# Mutating a nanobody against YjbR

The target was the YjbR protein from Lachnospiraceae: MNAKELQKYFKEHLVPSKLYKIGGHHKNRICLDKTENGWAVFFQDKKERIGVMNFVDEASACNSMKDELRKLMEQMYGVTWAQAR

The starting nanobody, numbered sequentially like the target, was: EVQLVESGGGLVKPGGSLRLSCAASGFTLSTYTMAWFRQAPGKEREFVSAIYSSGNILYADSVKGRFTISRDNAKNSLYLQMNSLRAEDTAVYYCAAVKSPSFFAIFEDTLQYWGQGTLVTVSS

The two are predicted to dock like this:
Amino acid sequence: MNAKELQKYFKEHLVPSKLYKIGGHHKNRICLDKTENGWAVFFQDKKERIGVMNFVDEASACNSMKDELRKLMEQMYGVTWAQAR
Amino acid sequence: EVQLVESGGGLVKPGGSLRLSCAASGFTLSTYTMAWFRQAPGKEREFVSAIYSSGNILYADSVKGRFTISRDNAKNSLYLQMNSLRAEDTAVYYCAAVKSPSFFAIFEDTLQYWGQGTLVTVSS
Repeated sequence: MNAKELQKYFKEHLVPSKLYKIGGHHKNRICLDKTENGWAVFFQDKKERIGVMNFVDEASACNSMKDELRKLMEQMYGVTWAQAR
Repeated sequence: EVQLVESGGGLVKPGGSLRLSCAASGFTLSTYTMAWFRQAPGKEREFVSAIYSSGNILYADSVKGRFTISRDNAKNSLYLQMNSLRAEDTAVYYCAAVKSPSFFAIFEDTLQYWGQGTLVTVSS
């Protein structure tokens, strides 16, 4: 899974765009961004990155972000992601 | 009925220390993600620290090395030890809780329960 596929995945699962940013950062969102040595998933709290998780490759970062948003959607909205049919 | 009650705030000189407490009732604190937030006058509420149900701990960079979060499961209480206090640490400090497996369920919008806050004033 790459960042473009992750963006499509979040749209298909109706994840509110205000919860995330794929590519770069945005305040008060969970962000996926490329770093010098790989990829990072973090929350942008105003001016600082909180809870930075570093990954060597894009696929691992994307899968981690996907799983975190899945858990968050269930907790905030009671939505459980089912397999597509 | 869920309640979070903070205590231990007060007036302290720069370089001083305070220990904040948060007594939880209505849920088992150790199964929740617990967090401290703070709000300075005229500013938005900001993240300070969290302790996850796993025991993993996270700090904002501005407090690392000065603040220590802990919990006492027998007392169902959360603590924040604040050392080397500075004027910019002046704020109302809030205890907050959420039941979530997400590592990022530590944002203001994701927290389910909030305490009333306790005022910390750092002034010479």

All structures and changes in binding described here were predicted by computation, and none was measured.

## S102K, F103H and F107D

The CDR3 mutations S102K, F103H and F107D were predicted to be severely damaging. In the starting nanobody, S102 and the backbone of F103 hydrogen-bonded to target E68, while F103 lay against target G51 and M53, and F107 against target F43. The candidate could not be placed reliably, perhaps because polar groups suited these largely nonpolar surfaces poorly. The starting sequence remained the working design.

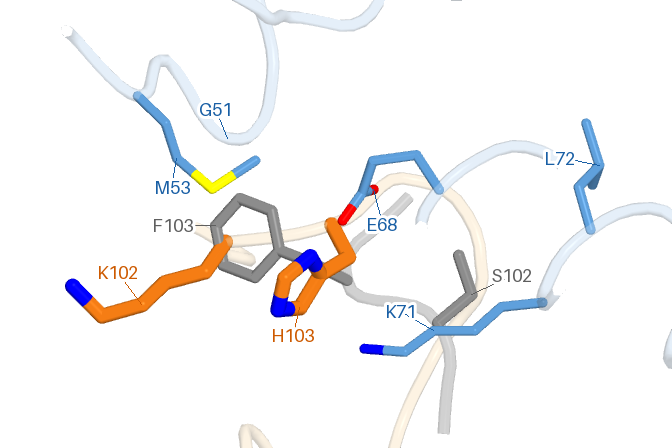
F103H and S102K are shown near target G51, M53, E68 and K71, with old side chains gray, new ones orange and target residues blue. The close-ups each come from a single predicted structure, whose polar contacts are dashed; some don't hold up in repeat predictions, and the text doesn't count them.

## P101L and F107W

With P101L and F107W, predicted affinity decreased sharply. Binder P101 had rested against target K71, and F107 against target F43, but no dependable binding geometry emerged for the candidate. Both replacements were hydrophobic, so the cause may have been the larger ring or the loss of proline's restraint on the loop. Neither was kept.

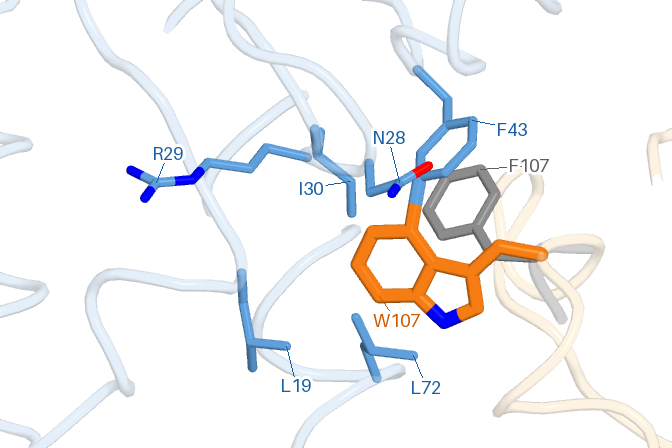
F107W is shown with target L19, I30, F43 and L72.

## L58R, S100P and S102G

The candidate carrying L58R, S100P and S102G came out far behind in the prediction and was dropped. L58 in CDR2 had touched target I50 and G51, and binder S100 had touched target Q75. The new contacts were uncertain. Arginine put a charge where leucine had packed, while proline restricts a backbone and glycine loosens it, so CDR3 may also have changed shape.

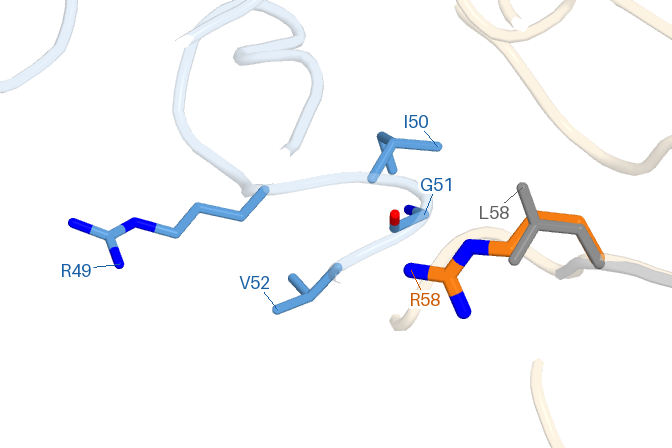
L58R is overlaid on the earlier pose, beside target R49, I50 and G51.

## F104T and T110R

F104T and T110R made a much poorer predicted binder, leaving the working design unchanged. Binder F104 had nestled among target I30, V41, F42, F43, M53 and E68, while T110 met target L72 and formed a backbone hydrogen bond with Q75. The candidate had no convincing placement. Threonine probably could not fill the ring's mostly hydrophobic site, although the long, charged arginine could also have been responsible.

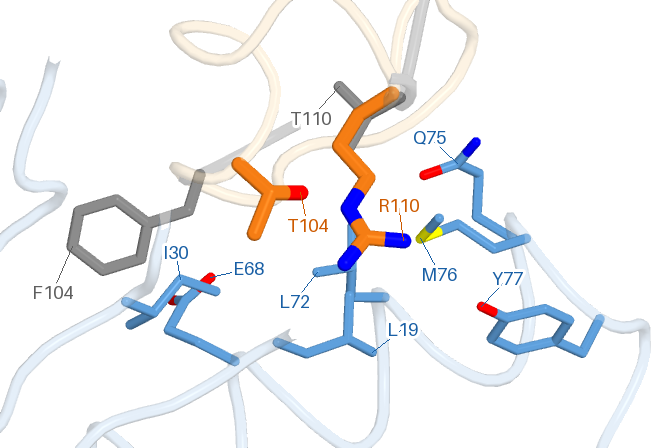
F104T and T110R are superimposed on the earlier pose, with target I30, E68, L72 and Q75.

## L58I, F103I and F107H

Predicted affinity fell steeply with L58I, F103I and F107H, and they were discarded. The original residues had covered target I50, G51, M53 and F43, whereas the replacements could not be positioned with confidence. Isoleucine preserved hydrophobicity but branches close to the backbone, so altered shape may have mattered alongside histidine's polarity.

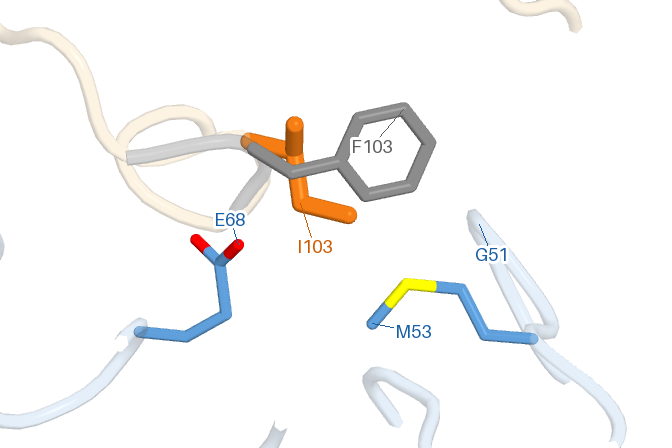
F103I appears with target G51, M53 and E68.

## L58M, S100D and P101E

Together, L58M, S100D and P101E were predicted to be highly damaging and were not retained. Glutamate might seem a good substitute for a proline that touched target K71, but the model gave no trustworthy complex to support a salt bridge. Adjacent acids at binder positions 100 and 101 may have disturbed the loop or been costly to remove from water.

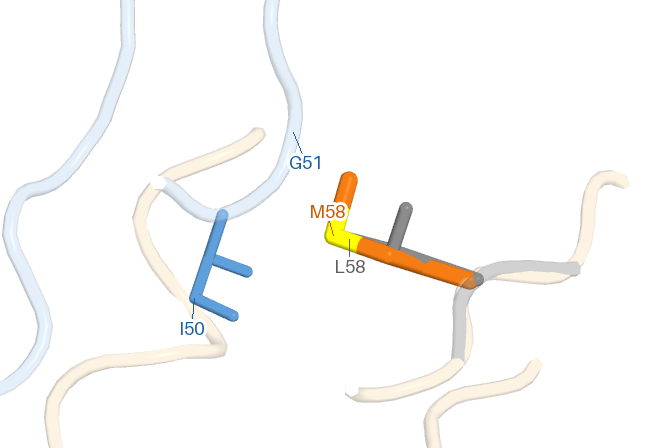
L58M is laid onto the earlier pose next to target I50 and G51.

## F103Y, F104P and F107L

F103Y, F104P and F107L put the candidate far behind the working design in the prediction, so it was set aside. These phenylalanines had covered a patch of target strands including F43 and M53, and without them the binding arrangement was unresolved. Proline at 104 was chemically the most drastic mutation, removing an aromatic ring and constraining the backbone, but its effect was not isolated.

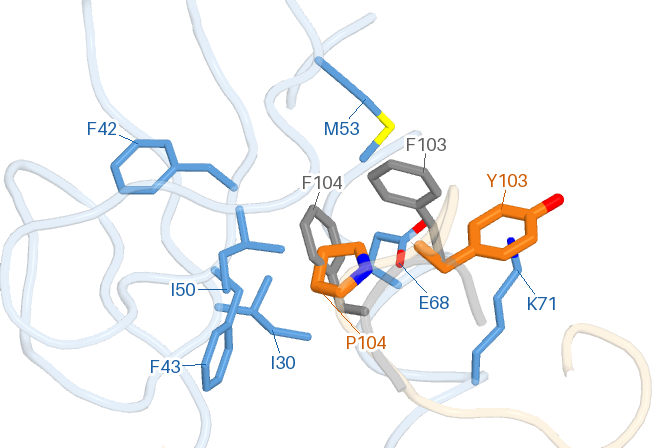
F104P and F103Y are drawn with target I30, F42, F43, M53 and E68.

## P101I, F104E and F107E

A large decrease in predicted affinity followed P101I, F104E and F107E, and none was carried forward. Binder F104 and F107 had both leaned on target F43. No reliable contacts could be assigned to the glutamates, but burying carboxylates against a nonpolar surface is generally unfavorable and could explain the loss.

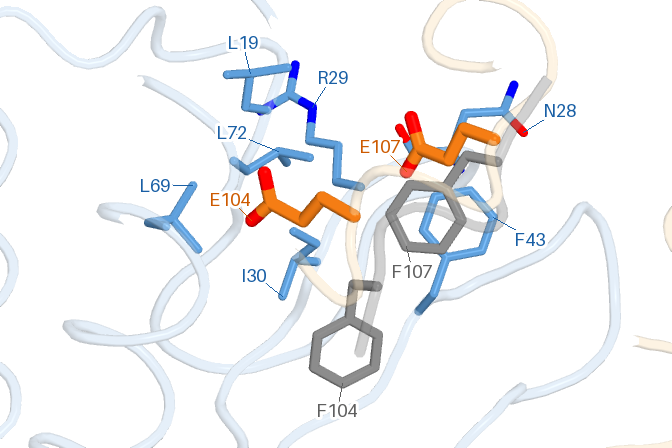
F104E and F107E are overlaid on the earlier pose among target L19, I30, F43 and L72.

## S102D, F107L and T110A

The combination of S102D, F107L and T110A was a far poorer predicted binder and was also rejected. Its position on the target was uncertain. Aspartate may have repelled target E68, to which serine had hydrogen-bonded, while the smaller side chains at binder 107 and 110 offered less surface to target F43 and L72.

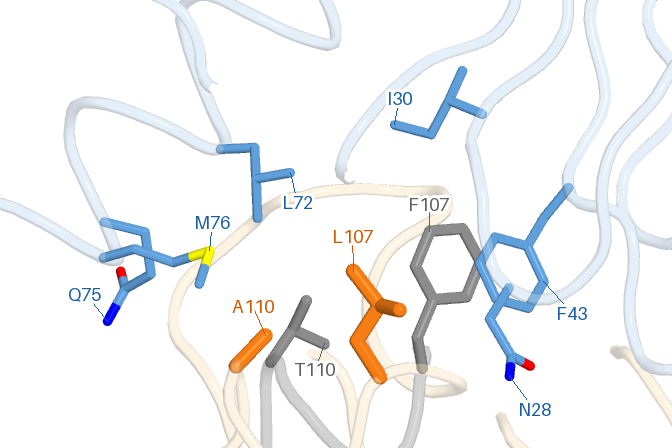
F107L and T110A are shown beside target F43, L72, Q75 and M76.

## I57T, P101R and T110D

I57T, P101R and T110D were predicted to be very damaging, and the starting sequence stayed in place. Binder I57 had made no consistent target contact, and the candidate yielded no credible complex. Possible causes included arginine's positive charge near target K71 and aspartate's charge where threonine had met target L72.

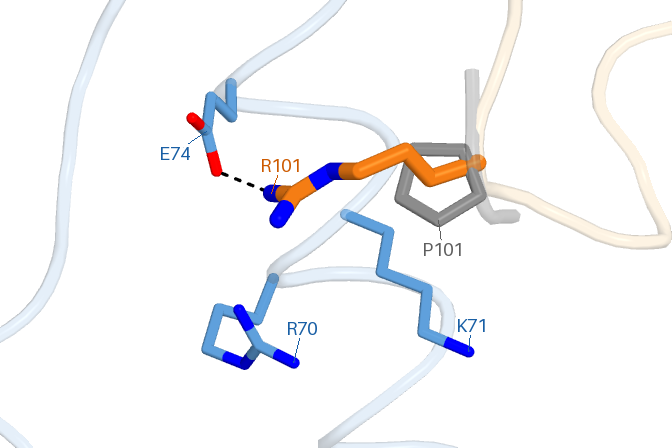
P101R appears alongside target R70, K71 and E74.

## P101T and T110N

With P101T and T110N, predicted affinity decreased, and the pair was not adopted. Binder T101 hydrogen-bonded to target Q75 in place of proline's contact with K71, and binder S100 also gained a hydrogen bond to Q75. N110 touched target M76 but lacked threonine's contacts with L72 and Q75, while binder V98 shifted from target Q75 to M76. The new hydrogen bonds apparently did not repay what was lost.

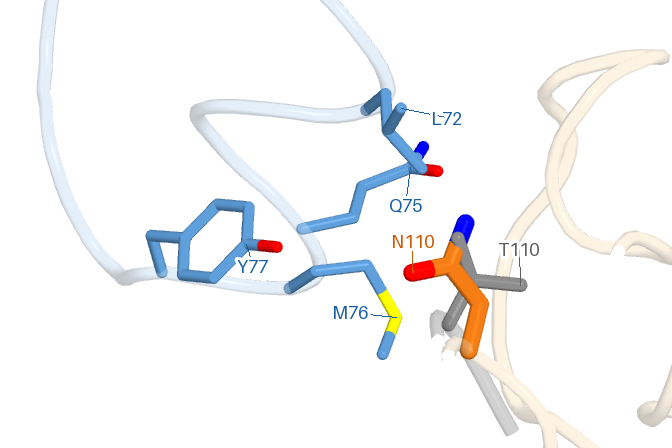
T110N is drawn with target L72, Q75 and M76.

## S100Q, S102V and A105Y

The candidate with S100Q, S102V and A105Y came out far behind in the prediction and went no further. Binder A105 had only grazed target L72 and Q75, and there may have been too little room for tyrosine. Valine also lacked serine's hydroxyl for bonding to target E68. Without a dependable structure, both explanations remained tentative.

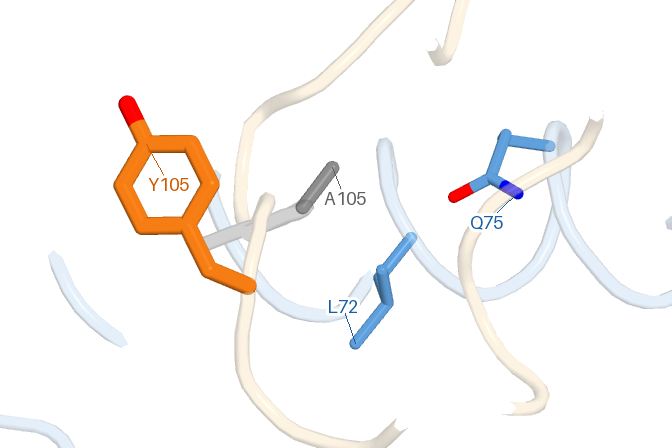
A105Y is superimposed on the earlier pose near target L72 and Q75.

## T33N and V98I

T33N and V98I were predicted to be advantageous, and this candidate became the working design. Position 33 in CDR1 had no persistent target contact before or after, and I98 lay against target Q75 as valine had. Elsewhere, binder S100 gained a hydrogen bond to target Q75, binder E108 reached target L72, and binder T110 met target M76. Binder E44 lost its salt bridge and packing with target K46, and L58 lost contact with target I50.

The larger isoleucine may have adjusted how CDR3 sat against the target helix. However, the mutated residues' own contacts did not explain the gain, and neither mutation was tested alone.

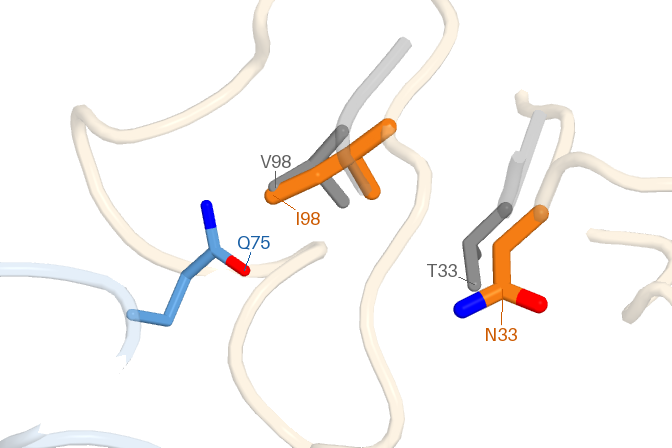
V98I and T33N are shown with target Q75.

## I98Y, F103V and F104R

Adding I98Y, F103V and F104R to the new working design greatly decreased predicted affinity, so they were not kept. The resulting interface could not be modelled reliably. Arginine probably suited F104's hydrophobic site poorly, while valine offered less surface to target M53 and tyrosine may have crowded target Q75.

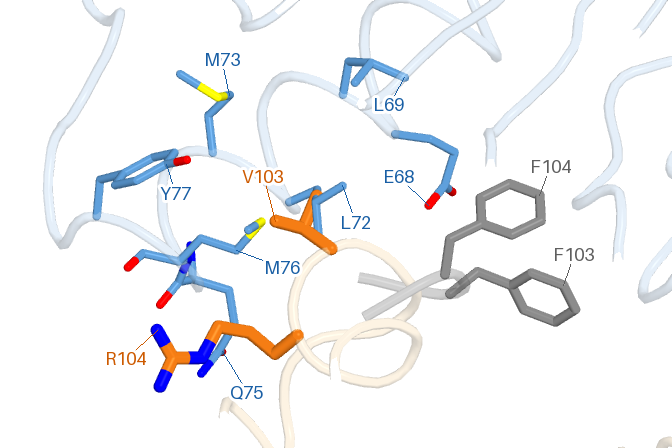
F104R and F103V are laid onto the earlier pose, with target E68, L69, L72 and M76.

## E108F, T110S and Q112L

With E108F, T110S and Q112L, predicted affinity increased greatly, and all three entered the working design. Binder E108 had touched only target L72, whereas F108 packed among target L19, I30, F43, L72 and M76. S110 and L112 made no lasting contacts, giving up threonine's packing with target M76 and glutamine's faint touch on Q75. In the binder framework, E44 and E46 gained salt bridges to target K27 and K46, respectively, and F47 gained a backbone hydrogen bond to target D45.

Replacing a charge with an aromatic ring in a hydrophobic site was the likeliest source of the gain, though no candidate separated it from the accompanying mutations.

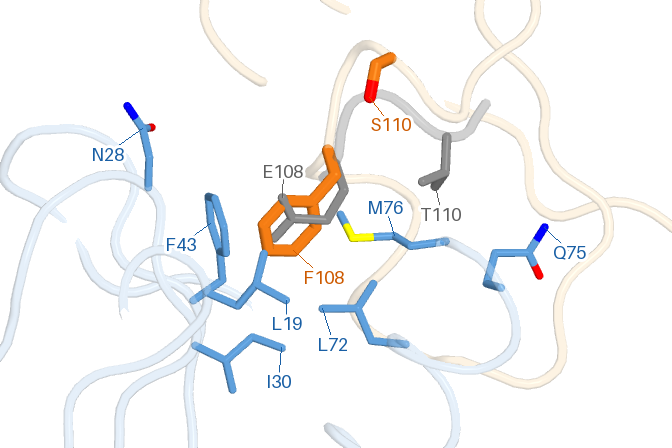
E108F and T110S appear among target L19, I30, F43, L72 and M76.

## S102W, F104I and F107M

S102W, F104I and F107M produced a much poorer predicted binder and were discarded. In the working design, S102 touched target K71, F104 still occupied its broad site, and F107 lay against target F43 and I50. The candidate's placement was unclear. Hydrophobic side chains may have been inadequate substitutes for flat rings, or tryptophan may have been too bulky at 102.

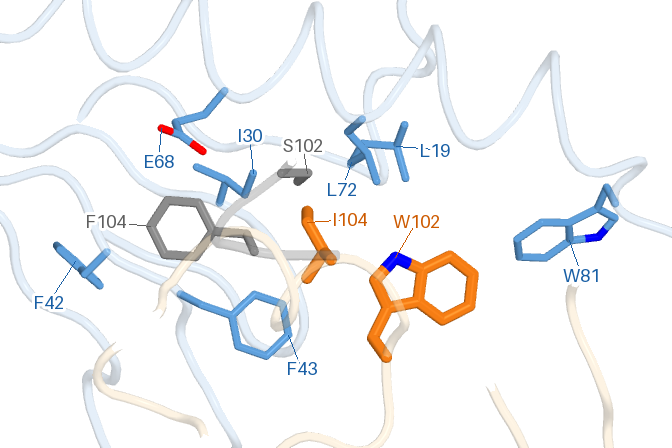
F104I and S102W are drawn with target I30, F42, F43, E68 and L72.

## K99N and S102Q

The K99N and S102Q candidate came out behind in the prediction and was not adopted. Binder position 99 only brushed target Q75 with either side chain. Q102 kept the contact with target K71, hydrogen-bonded to E68 and added packing against E68 and L72. However, the framework lost its salt bridges to target K27 and K46 and its backbone hydrogen bond to D45, suggesting that the local gains came with an unfavorable shift of the nanobody.

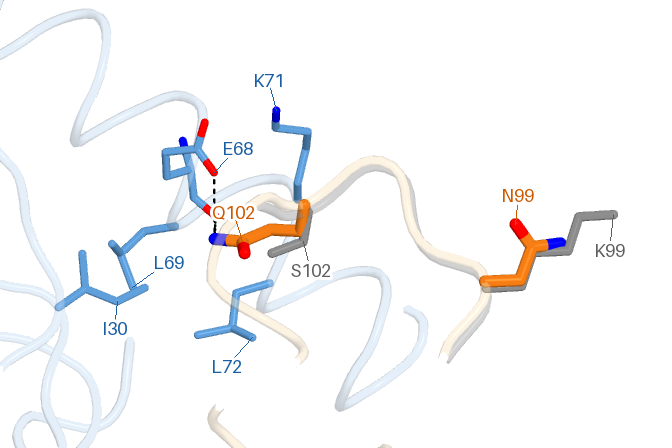
S102Q and K99N are shown near target E68, K71 and L72.

## The resulting design

The best design carried T33N, V98I, E108F, T110S and Q112L. It was a far better predicted binder than the start, with a confidently modelled interface.

Its sequence was: EVQLVESGGGLVKPGGSLRLSCAASGFTLSTYNMAWFRQAPGKEREFVSAIYSSGNILYADSVKGRFTISRDNAKNSLYLQMNSLRAEDTAVYYCAAIKSPSFFAIFFDSLLYWGQGTLVTVSS

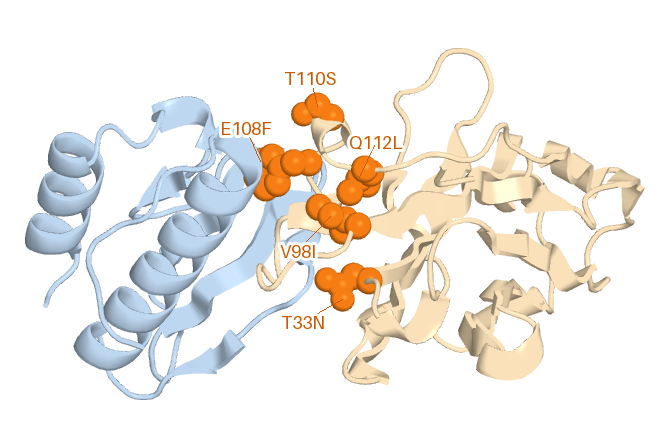
The whole complex is shown with the target pale blue, the binder pale orange and side chains that differ from the start as orange spheres.

## What the predictions favored against YjbR

The predictions favored an aromatic CDR3, with phenylalanines at binder positions 103, 104 and 107 covering the target strands around F43 and M53. Another at 108 joined that patch to target L19, L72 and M76. Around this core, the best design had isoleucine at 98 and a hydrogen-bonding serine at 100 against target Q75, followed by proline at 101 and a small serine at 102. Binder L111 lay against target Q75 and M76, and L58 against target G51. The framework supplied acidic E44 and E46 for target K27 and K46, along with backbone hydrogen bonds from binder E44, F47 and D61.

The predictions argued against putting charges into the aromatic core, replacing its rings, or adding local hydrogen bonds at the expense of contacts elsewhere. Every candidate that altered binder positions 100 to 104 or 107 fell behind, although mutations always came in groups, so the preference at any single position remained an inference.